# Tuning an antibody Fv against a Lactococcus YxeA family protein

Target, a YxeA family protein from Lactococcus: MKKLGIFIASLLIIGGASFTWYSIDYGGSYYYAKILDDGTKKVSTTQVDKIWYTFSYQEEAYSENGKVKNINFTANRNLRHGAYLRLTYNYRKGVTKWEEVKKSDIPEKALNNLKMEELENS

Starting Fv, with heavy (HC) and light (LC) chains each numbered sequentially: VH: QVQLQESGPGLVKPSETLSLTCSISGVSVSDAFWSWIRQSPGKGLEWIGYIFPDGGTNYNPSLKSRLTISVDTSKNQFSLKITSVTAADTAVYYCASRKLVRGQLKEYWGQGTPVTVSS VL: EIVLTQSPATLSVSPGGRASLSCRASQSIGHRLSWYQQKPGQAPRLVIYGKGKRATDISPRFSGSRSGTDFNLTISRMQSGDFAVYFCQQSNFDGSTFGQGTKLEIK

Predicted structure:
Amino acid sequence: MKKLGIFIASLLIIGGASFTWYSIDYGGSYYYAKILDDGTKKVSTTQVDKIWYTFSYQEEAYSENGKVKNINFTANRNLRHGAYLRLTYNYRKGVTKWEEVKKSDIPEKALNNLKMEELENS
Amino acid sequence: QVQLQESGPGLVKPSETLSLTCSISGVSVSDAFWSWIRQSPGKGLEWIGYIFPDGGTNYNPSLKSRLTISVDTSKNQFSLKITSVTAADTAVYYCASRKLVRGQLKEYWGQGTPVTVSS
Amino acid sequence: EIVLTQSPATLSVSPGGRASLSCRASQSIGHRLSWYQQKPGQAPRLVIYGKGKRATDISPRFSGSRSGTDFNLTISRMQSGDFAVYFCQQSNFDGSTFGQGTKLEIK
């Protein structure tokens, strides 16, 4: 029987950067962010004039060592407010993947920074 | 109406333990972000450690091996211990808190308590 | 460890004038930085936090800004109560650090 998290698995896969950008050869590092607001809606068309939407995010994200980086990424929908994301960041390609994680999956230094940021952004 | 008051000995001998208590009124110790800060004579401020409302802690790495920060919810108190003190631990010690009140950050400080480490 | 370097060490400004205080981080700390005011014999008082937000009851004459790792506190139309020592603070990743202070004195 297929476990049809098609909805969940597809959203995690599609919402990340293109899989073609993810490369073991270049590696990546993890950054963690909390989604508090909607992304900026961008309208796109193809030569066939088919309209679709992407949502652009710019987030202060924290590595497992607590280093901060201003990271841009896109999603095919607005992400749930309150969600914690792990972003896979490649120096050459930017964000190649994002996925929702539990608060307990976030390294302590990154989590402390996210908690302080939330307190100071209110 | 939030008030913080530091208390403890003003003079501590070298190698002994510095022990301070912050008594809190107007807010529950479990509802706010709490920190200890010290200020050396004629010097700037140095963060000692903090605790989040959910219990997460962080300590200044240079002091961590000698620090204990604890919370007593029954007495509404927040405490600091620093073991094996030296003259470098001479400072004014402050307790402080941060709390969101109607979506805006409010910060409260005690008046500070001077501690001298001397023979 | 993140080091915050404040400049100048002392700044003299006439009443009614404009002060600009600098705080430079040794590495990227993102957008969040706090500024404190401290008068003799008193505890520090928060004036700016987060992304340049003014603390409760702080005059709009106080403004915080950032360019990369450089942060500035600007005080316009200086009043007698604004002359004090100012500290910047970051509370990033592994704790918190303070700058060494800028004394803002009457010219």
């Amino acid at each position: 029987m297929k476990k049809l998290g098609i909805f969940i698995a597809s959203l995690l896969i599609i919402g990340g950067a293109s899989f073609t950008w993810y490369s073991i050869d270049y590696g990546g590092s993890y950054y963690y962010a909390k989604i508090l607001d909607d992304g900026t809606k961008k309208v796109s068309t193809t030569q066939v004039d088919k309209i679709w939407y992407t949502f652009s995010y710019q987030e202060e994200a924290y590595s497992e060592n607590g280093k901060v980086k201003n990271i841009n990424f896109t999603a095919n929908r607005n992400l749930r407010h309150g969600a914690y994301l792990r972003l896979t960041y490649n120096y050459r390609k930017g964000v190649t993947k994002w996925e929702e994680v539990k608060k307990s999956d976030i390294p302590e230094k990154a989590l402390n920074n996210l908690k302080m940021e939330e307190l100071e952004n209110s | 109406q939030v008030q913080l008051q530091e208390s403890g000995p003003g003079l501590v001998k070298p190698s002994e333990t510095l022990s301070l208590t912050c008594s809190i009124s107007g807010v529950s110790v479990s509802d706010a972000f709490w920190s200890w800060i010290r200020q050396s004579p004629g010097k700037g401020l140095e963060w000692i450690g903090y605790i989040f409302p959910d219990g997460g802690t962080n300590y200044n790495p240079s002091l961590k091996s000698r620090l204990t920060i604890s919370v007593d919810t029954s007495k509404n108190q927040f405490s600091l211990k620093i073991t094996s003190v030296t003259a470098a631990d001479t400072a004014v010690y402050y307790c402080a808190s941060r709390k969101l009140v109607r979506g805006q950050l409010k910060e409260y400080w005690g008046q500070g308590t001077p501690v001298t480490v001397s023979s | 460890e993140i080091v915050l370097t404040q400049s100048p060490a002392t700044l003299s400004v006439s009443p009614g004038g404009r002060a600009s205080l600098s705080c430079r981080a040794s590495q990227s700390i993102g957008h969040r930085l706090s500024w404190y005011q401290q008068k003799p014999g008193q505890a520090p008082r928060l004036v700016i936090y987060g992304k340049g937000k003014r603390a409760t009851d702080i005059s709009p004459r106080f403004s915080g800004s950032r360019s990369g790792t450089d942060f500035n506190l600007t005080i316009s139309r200086m009043q007698s109560g604004d002359f004090a020592v100012y500290f910047c603070q970051q509370s990033n990743f592994d704790g918190s650090t303070f700058g060494q202070g800028t004394k803002l004195e009457i010219k």

Every structure and binding effect here is predicted; none is measured.

## Mutant 1

Problem: What does HC L105P + LC Q27D + LC G30K do to predicted binding?

Solution: It weakens binding sharply, leaving no reliable pose. In the starting design, our first incumbent, HC L105 (CDR-H3) packs against target L119, while LC Q27 and G30 (CDR-L1) graze the target's strands. Proline may distort CDR-H3, but no substitution is isolated.

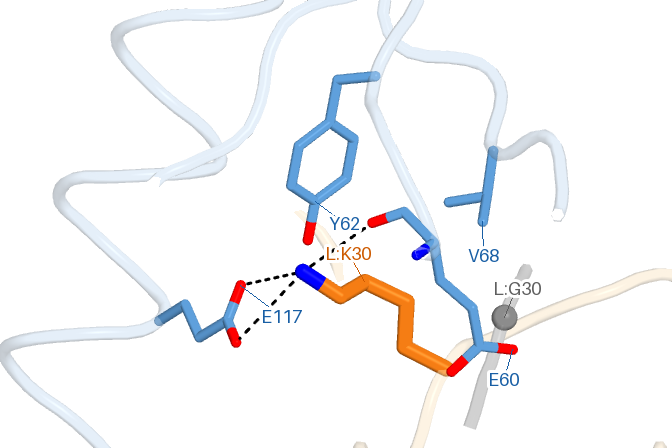
LC G30K near target E60, Y62 and V68, with the old side chain gray, the new orange and the target blue. Only one of the repeated predictions is pictured each time, with dashes for its possible hydrogen bonds; the text counts only contacts that most of the models share.

## Mutant 2

Problem: Determine whether LC H31N retains, exceeds or falls short of the incumbent's predicted binding.

Solution: It falls far short. LC H31 (CDR-L1) packs on and hydrogen-bonds to target E60. The shorter asparagine yields no dependable pose, suggesting that this incumbent relies on that contact.

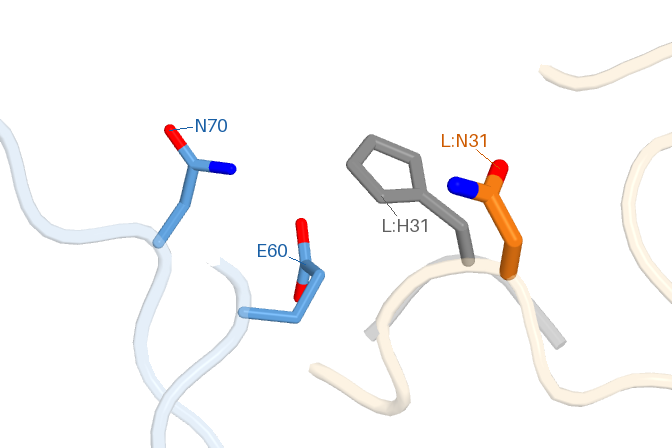
LC H31N beside target E60 and N70.

## Mutant 3

Problem: Suppose we introduce HC R98H + HC L105P + LC G30E + LC N92F. What happens to predicted binding?

Solution: It decreases steeply, and placement becomes uncertain. HC R98 (CDR-H3) packs on target L119 and salt-bridges target E120, which a shorter, mostly neutral histidine would struggle to do. The other substitutions could also be responsible.

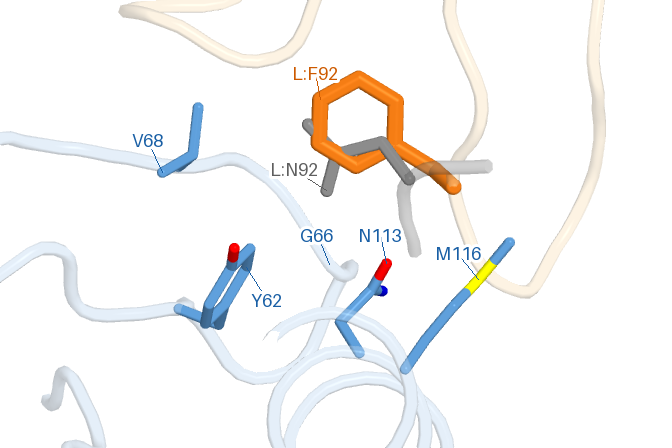
LC N92F among target Y62, V68 and N113.

## Mutant 4

Problem: Is predicted binding enhanced by HC Y50V + HC N58D + HC L105S + LC R32T?

Solution: No, it is greatly diminished, with no credible pose. HC Y50 (CDR-H2) covers target M116, and LC R32 (CDR-L1) reaches target Y62, E117 and E120. Shrinking both along with HC L105 probably strips away too much contact.

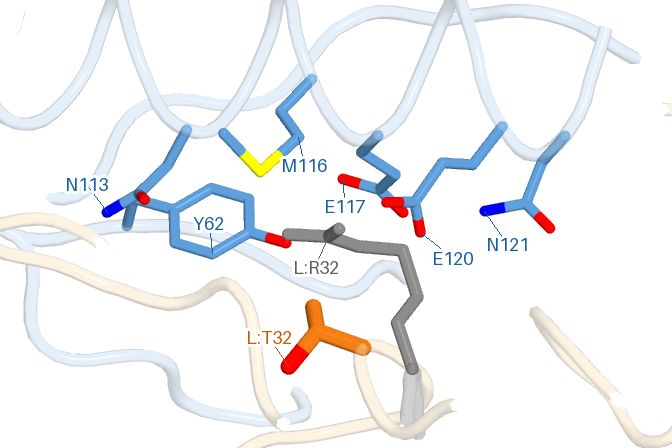
LC R32T near target Y62, E117 and E120.

## Mutant 5

Problem: True or false: LC Y49N + LC N92F + LC F93N changes predicted binding very little.

Solution: False; binding improves, and this mutant becomes the incumbent. In CDR-L3, LC F92 packs against target Y62, V68 and N113, which asparagine only brushed. LC N93 keeps phenylalanine's contact with target G66 and adds hydrogen bonds to its backbone and to target N113.

Framework residue LC 49 stops packing on target E120, and HC R98 loses its contacts. Better-matched CDR-L3 chemistry plausibly outweighs these losses, though the credit cannot be divided.

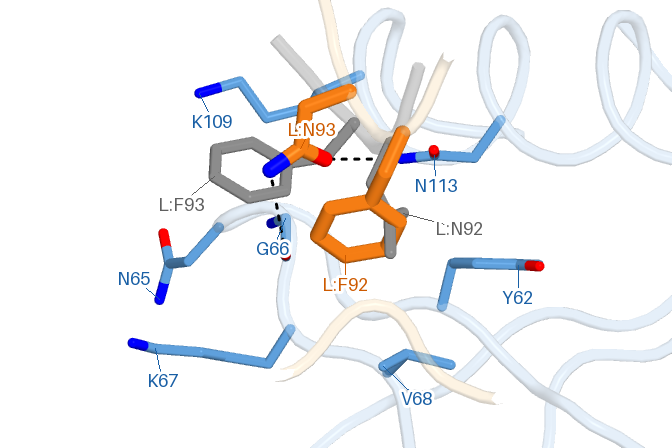
LC F93N and N92F among target Y62, G66, V68 and N113.

## Mutant 6

Problem: What does LC G30L + LC N49Y + LC D94E do to predicted binding?

Solution: It weakens binding severely, and no trustworthy pose emerges. LC D94 (CDR-L3) salt-bridges target K109; glutamate keeps the charge but changes the reach. Since the starting design accommodates LC Y49, that change or the bulk at LC 30 seems the likelier cause.

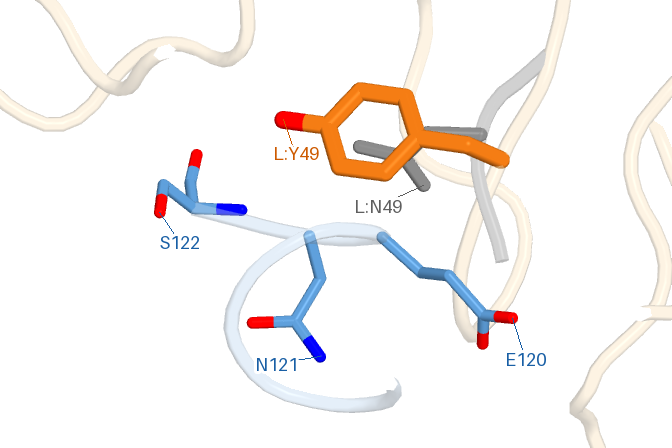
LC N49Y, laid onto the incumbent's pose, near target E120, N121 and S122.

## Mutant 7

Problem: Does HC Q104I + LC G30S + LC S91D + LC N93R retain, exceed or fall short of the incumbent's predicted binding?

Solution: It falls well short, with no convincing placement. LC S91 (CDR-L3) lies against target M116, where aspartate may bury a charge. Arginine at LC 93 could disrupt the hydrogen bonds to target G66 and N113.

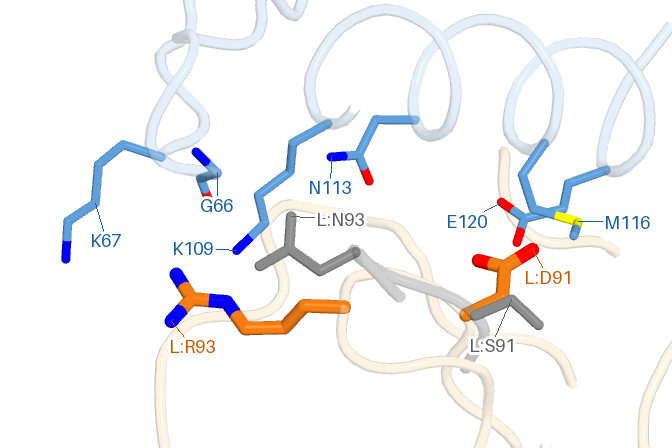
LC N93R and S91D, overlaid on the incumbent's pose, near target G66, N113 and M116.

## Mutant 8

Problem: Suppose we introduce HC L100R + LC R32Y + LC K51Y + LC N93D. What happens to predicted binding?

Solution: It drops sharply, and the pose is unresolved. LC K51 (CDR-L2) and R32 salt-bridge target E117 and E120, respectively. Removing both positive charges while adding an aspartate may suit this acidic stretch of helix poorly.

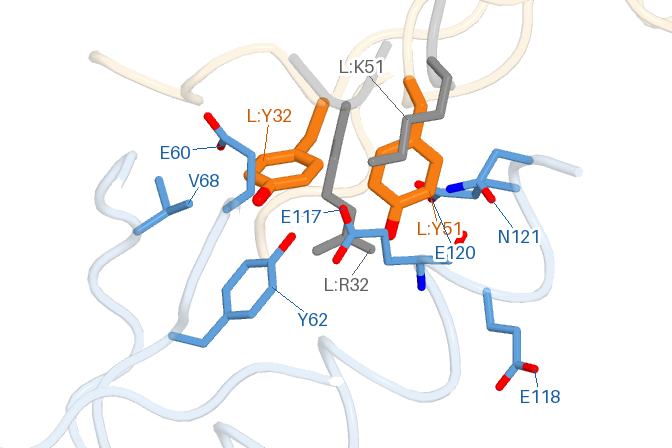
LC R32Y and K51Y, overlaid on the incumbent's pose, near target E117, E120 and N121.

## Mutant 9

Problem: Is predicted binding enhanced by HC F52W?

Solution: Yes, and this mutant takes over as incumbent. In CDR-H2, tryptophan preserves phenylalanine's packing on target K115, M116 and L119 and adds a hydrogen bond to target N112. HC Y50 now also bonds to that asparagine. A broad ring with an NH donor appears to suit this greasy patch and its polar edge.

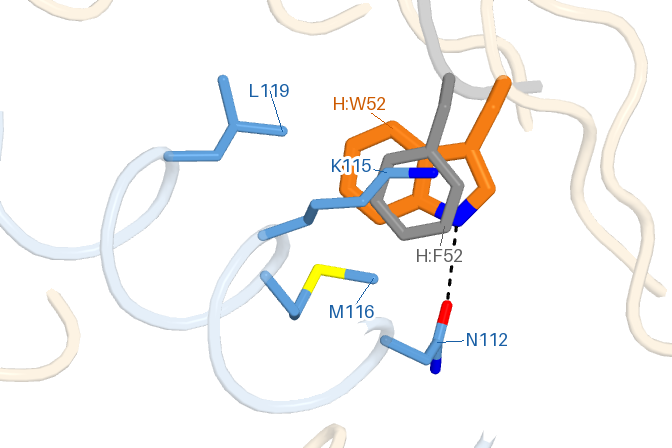
HC F52W against target N112, K115, M116 and L119.

## Mutant 10

Problem: True or false: on this incumbent, LC H31N changes predicted binding very little.

Solution: True, and the incumbent stays. Asparagine still packs on target E60 but loses histidine's hydrogen bonds. Unlike in mutant 2, the pose survives, perhaps because the contacts gained since then make those bonds dispensable.

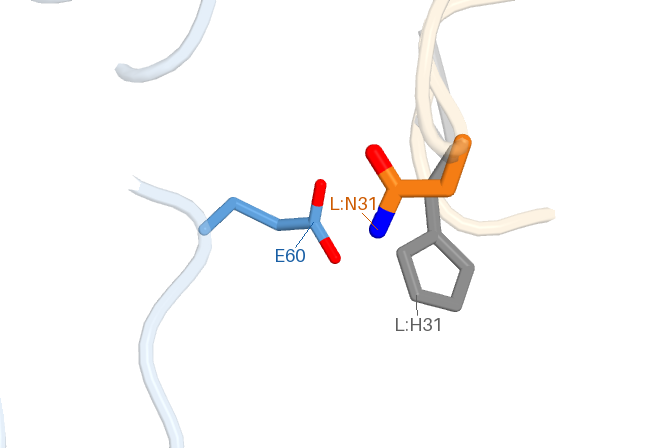
LC H31N beside target E60.

## Mutant 11

Problem: What does LC I29V do to predicted binding?

Solution: It weakens binding. Both side chains only skim target V68, so the contacts do not explain the loss. The missing methyl group may help support CDR-L1.

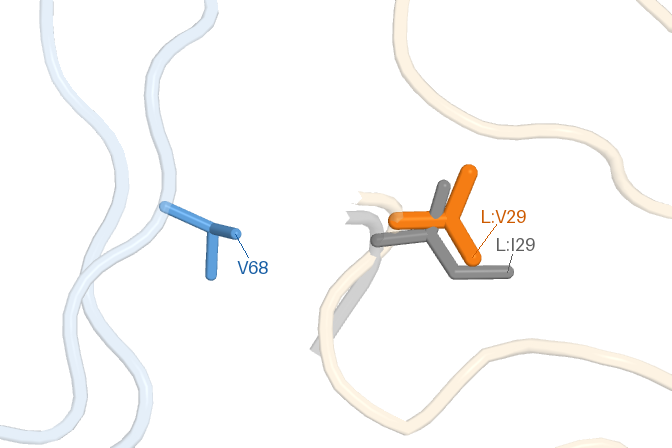
LC I29V near target V68.

## Mutant 12

Problem: Determine whether LC G30K retains, exceeds or falls short of the incumbent's predicted binding.

Solution: It falls far short, with no reliable pose. LC G30 sits close to target E60 and V68, and every replacement so far accompanies a large loss. The loop may need glycine's small size or backbone freedom, although only lysine is tested alone.

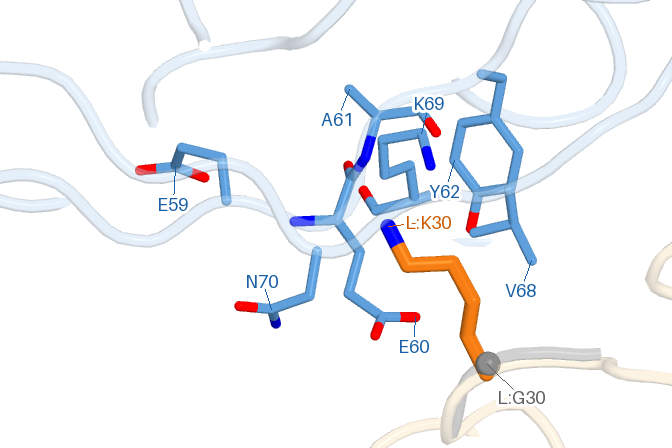
LC G30K, laid onto the incumbent's pose, near target E60, Y62 and V68.

## Mutant 13

Problem: Suppose we introduce HC K99E + LC H31N + LC R32L + LC F92M. What happens to predicted binding?

Solution: It increases, giving a new incumbent. LC L32 gives up arginine's hydrogen bonds and its salt bridge to target E120, but packs on target Y62, M116 and E117. LC M92 retains contact with target Y62 and V68. LC N31 leaves target E60 for a backbone hydrogen bond to target N121, while HC E99 (CDR-H3) merely grazes target L119.

Elsewhere, LC N49, S91 and N93 gain hydrogen bonds to target N121, E120 and N112, respectively, and LC N93 releases target G66. Compact hydrophobic side chains may let the light chain settle against the helix, but the gain belongs to the whole set.

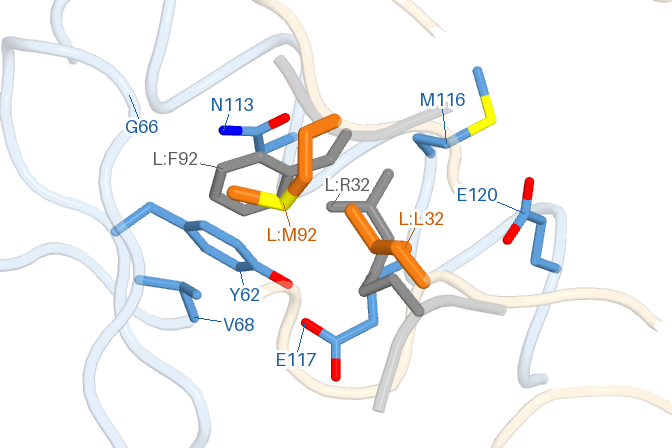
LC R32L and F92M among target Y62, V68, M116 and E117.

## Mutant 14

Problem: Is predicted binding enhanced by HC R98T + LC M92K + LC N93K?

Solution: No, it is much diminished, and placement is uncertain. Lysines replace the methionine on target Y62 and V68 and the asparagine bonded to target N112 and N113. Both may be misplaced charges, especially near target K109, and threonine may not reach target L119.

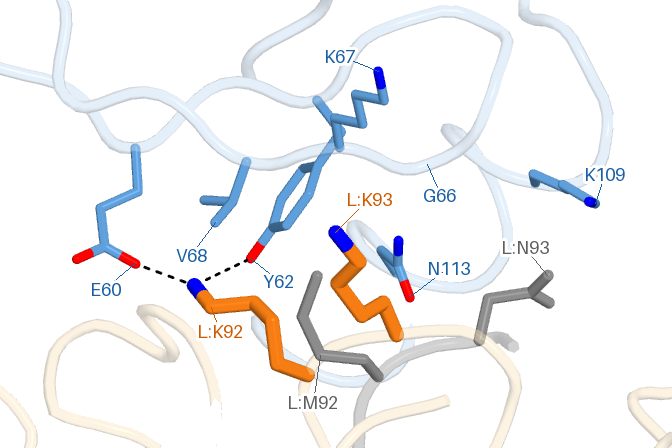
LC M92K and N93K near target Y62, V68, K109 and N113.

## Mutant 15

Problem: True or false: HC W52M + LC L32R + LC N93Y + LC D94Q changes predicted binding very little.

Solution: False; binding deteriorates markedly, and the pose shifts. HC M52 touches target N112 and N113 instead of covering K115, M116 and L119. LC Q94 trades the salt bridge to target K109 for a hydrogen bond to target N113. LC R32 pairs with target E117, and LC Y93 moves to target E60 and N70. These contacts apparently cannot replace the lost grip on the helix.

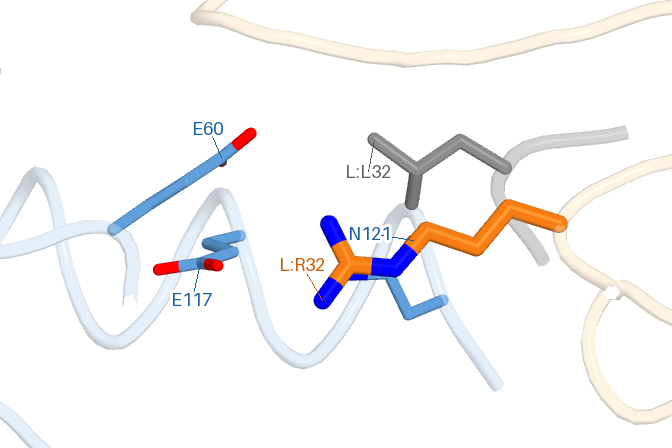
LC L32R, with the old binder laid onto the new pose, near target E60, E117 and N121.

## Mutant 16

Problem: What does HC W52Y + HC L105R + LC L32R + LC L33K do to predicted binding?

Solution: It weakens binding drastically, leaving no dependable pose. Tyrosine may not reproduce HC W52's bond to target N112. Charges also replace leucines, including LC L33 (CDR-L1), which hardly meets the target and probably supports the fold.

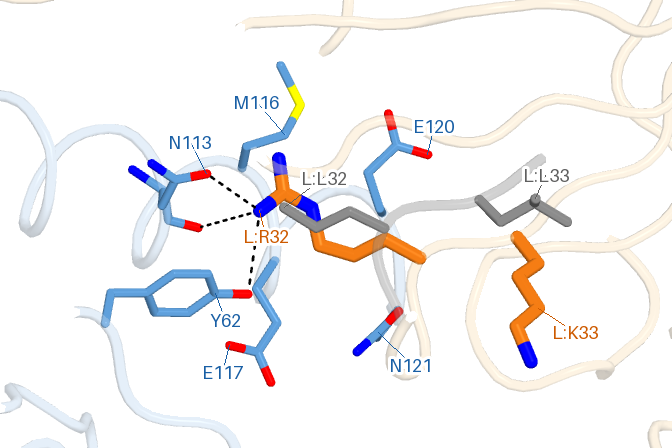
LC L32R and L33K near target Y62, M116 and E120.

## Mutant 17

Problem: Does HC R98E + LC I29L + LC S91V retain, exceed or fall short of the incumbent's predicted binding?

Solution: It falls far short, without a credible pose. Valine lacks the hydroxyl that suits LC S91 to target E120, and glutamate at HC 98 may repel the same residue. LC I29 is also sensitive, so the cause stays open.

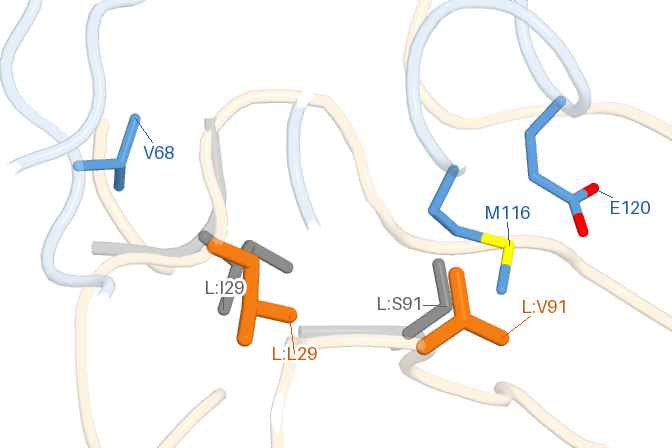
LC S91V and I29L near target V68, M116 and E120.

## What the target wants

Mutant 13 is the best design, with a confidently modelled interface and predicted binding far above the start. It carries HC F52W + K99E and LC H31N + R32L + Y49N + N92M + F93N.

Final sequence: VH: QVQLQESGPGLVKPSETLSLTCSISGVSVSDAFWSWIRQSPGKGLEWIGYIWPDGGTNYNPSLKSRLTISVDTSKNQFSLKITSVTAADTAVYYCASRELVRGQLKEYWGQGTPVTVSS VL: EIVLTQSPATLSVSPGGRASLSCRASQSIGNLLSWYQQKPGQAPRLVINGKGKRATDISPRFSGSRSGTDFNLTISRMQSGDFAVYFCQQSMNDGSTFGQGTKLEIK

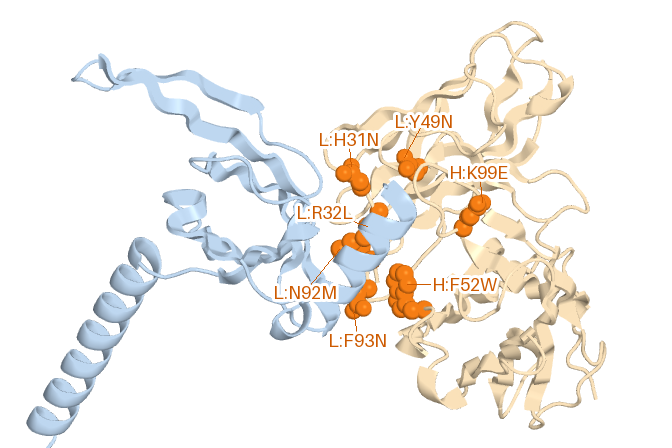
The final complex, with the target pale blue, the binder pale orange and side chains that differ from the start as orange spheres.

The predictions favor covering the helix around target M116 and L119 with aromatics at HC 33, 50 and 52 and the long side chain of HC R98. Tryptophan at HC 52, which also bonds to target N112, is the only gain traced to a single substitution. Hydrophobic residues at LC 32 and 92 suit target Y62, with the latter also covering target V68.

Around this core, the models favor small polar residues: LC N93 for target N112 and N113, LC S91 for target E120, and LC N49 for target N121. Salt bridges line the rim, joining HC D54, LC D94 and LC R66 to target K115, K109 and E60, respectively.

The predictions argue for keeping LC I29 and G30 despite their sparse contacts. They also discourage charges at LC 91 to 93 and replacing HC R98, although that evidence comes only from combined substitutions.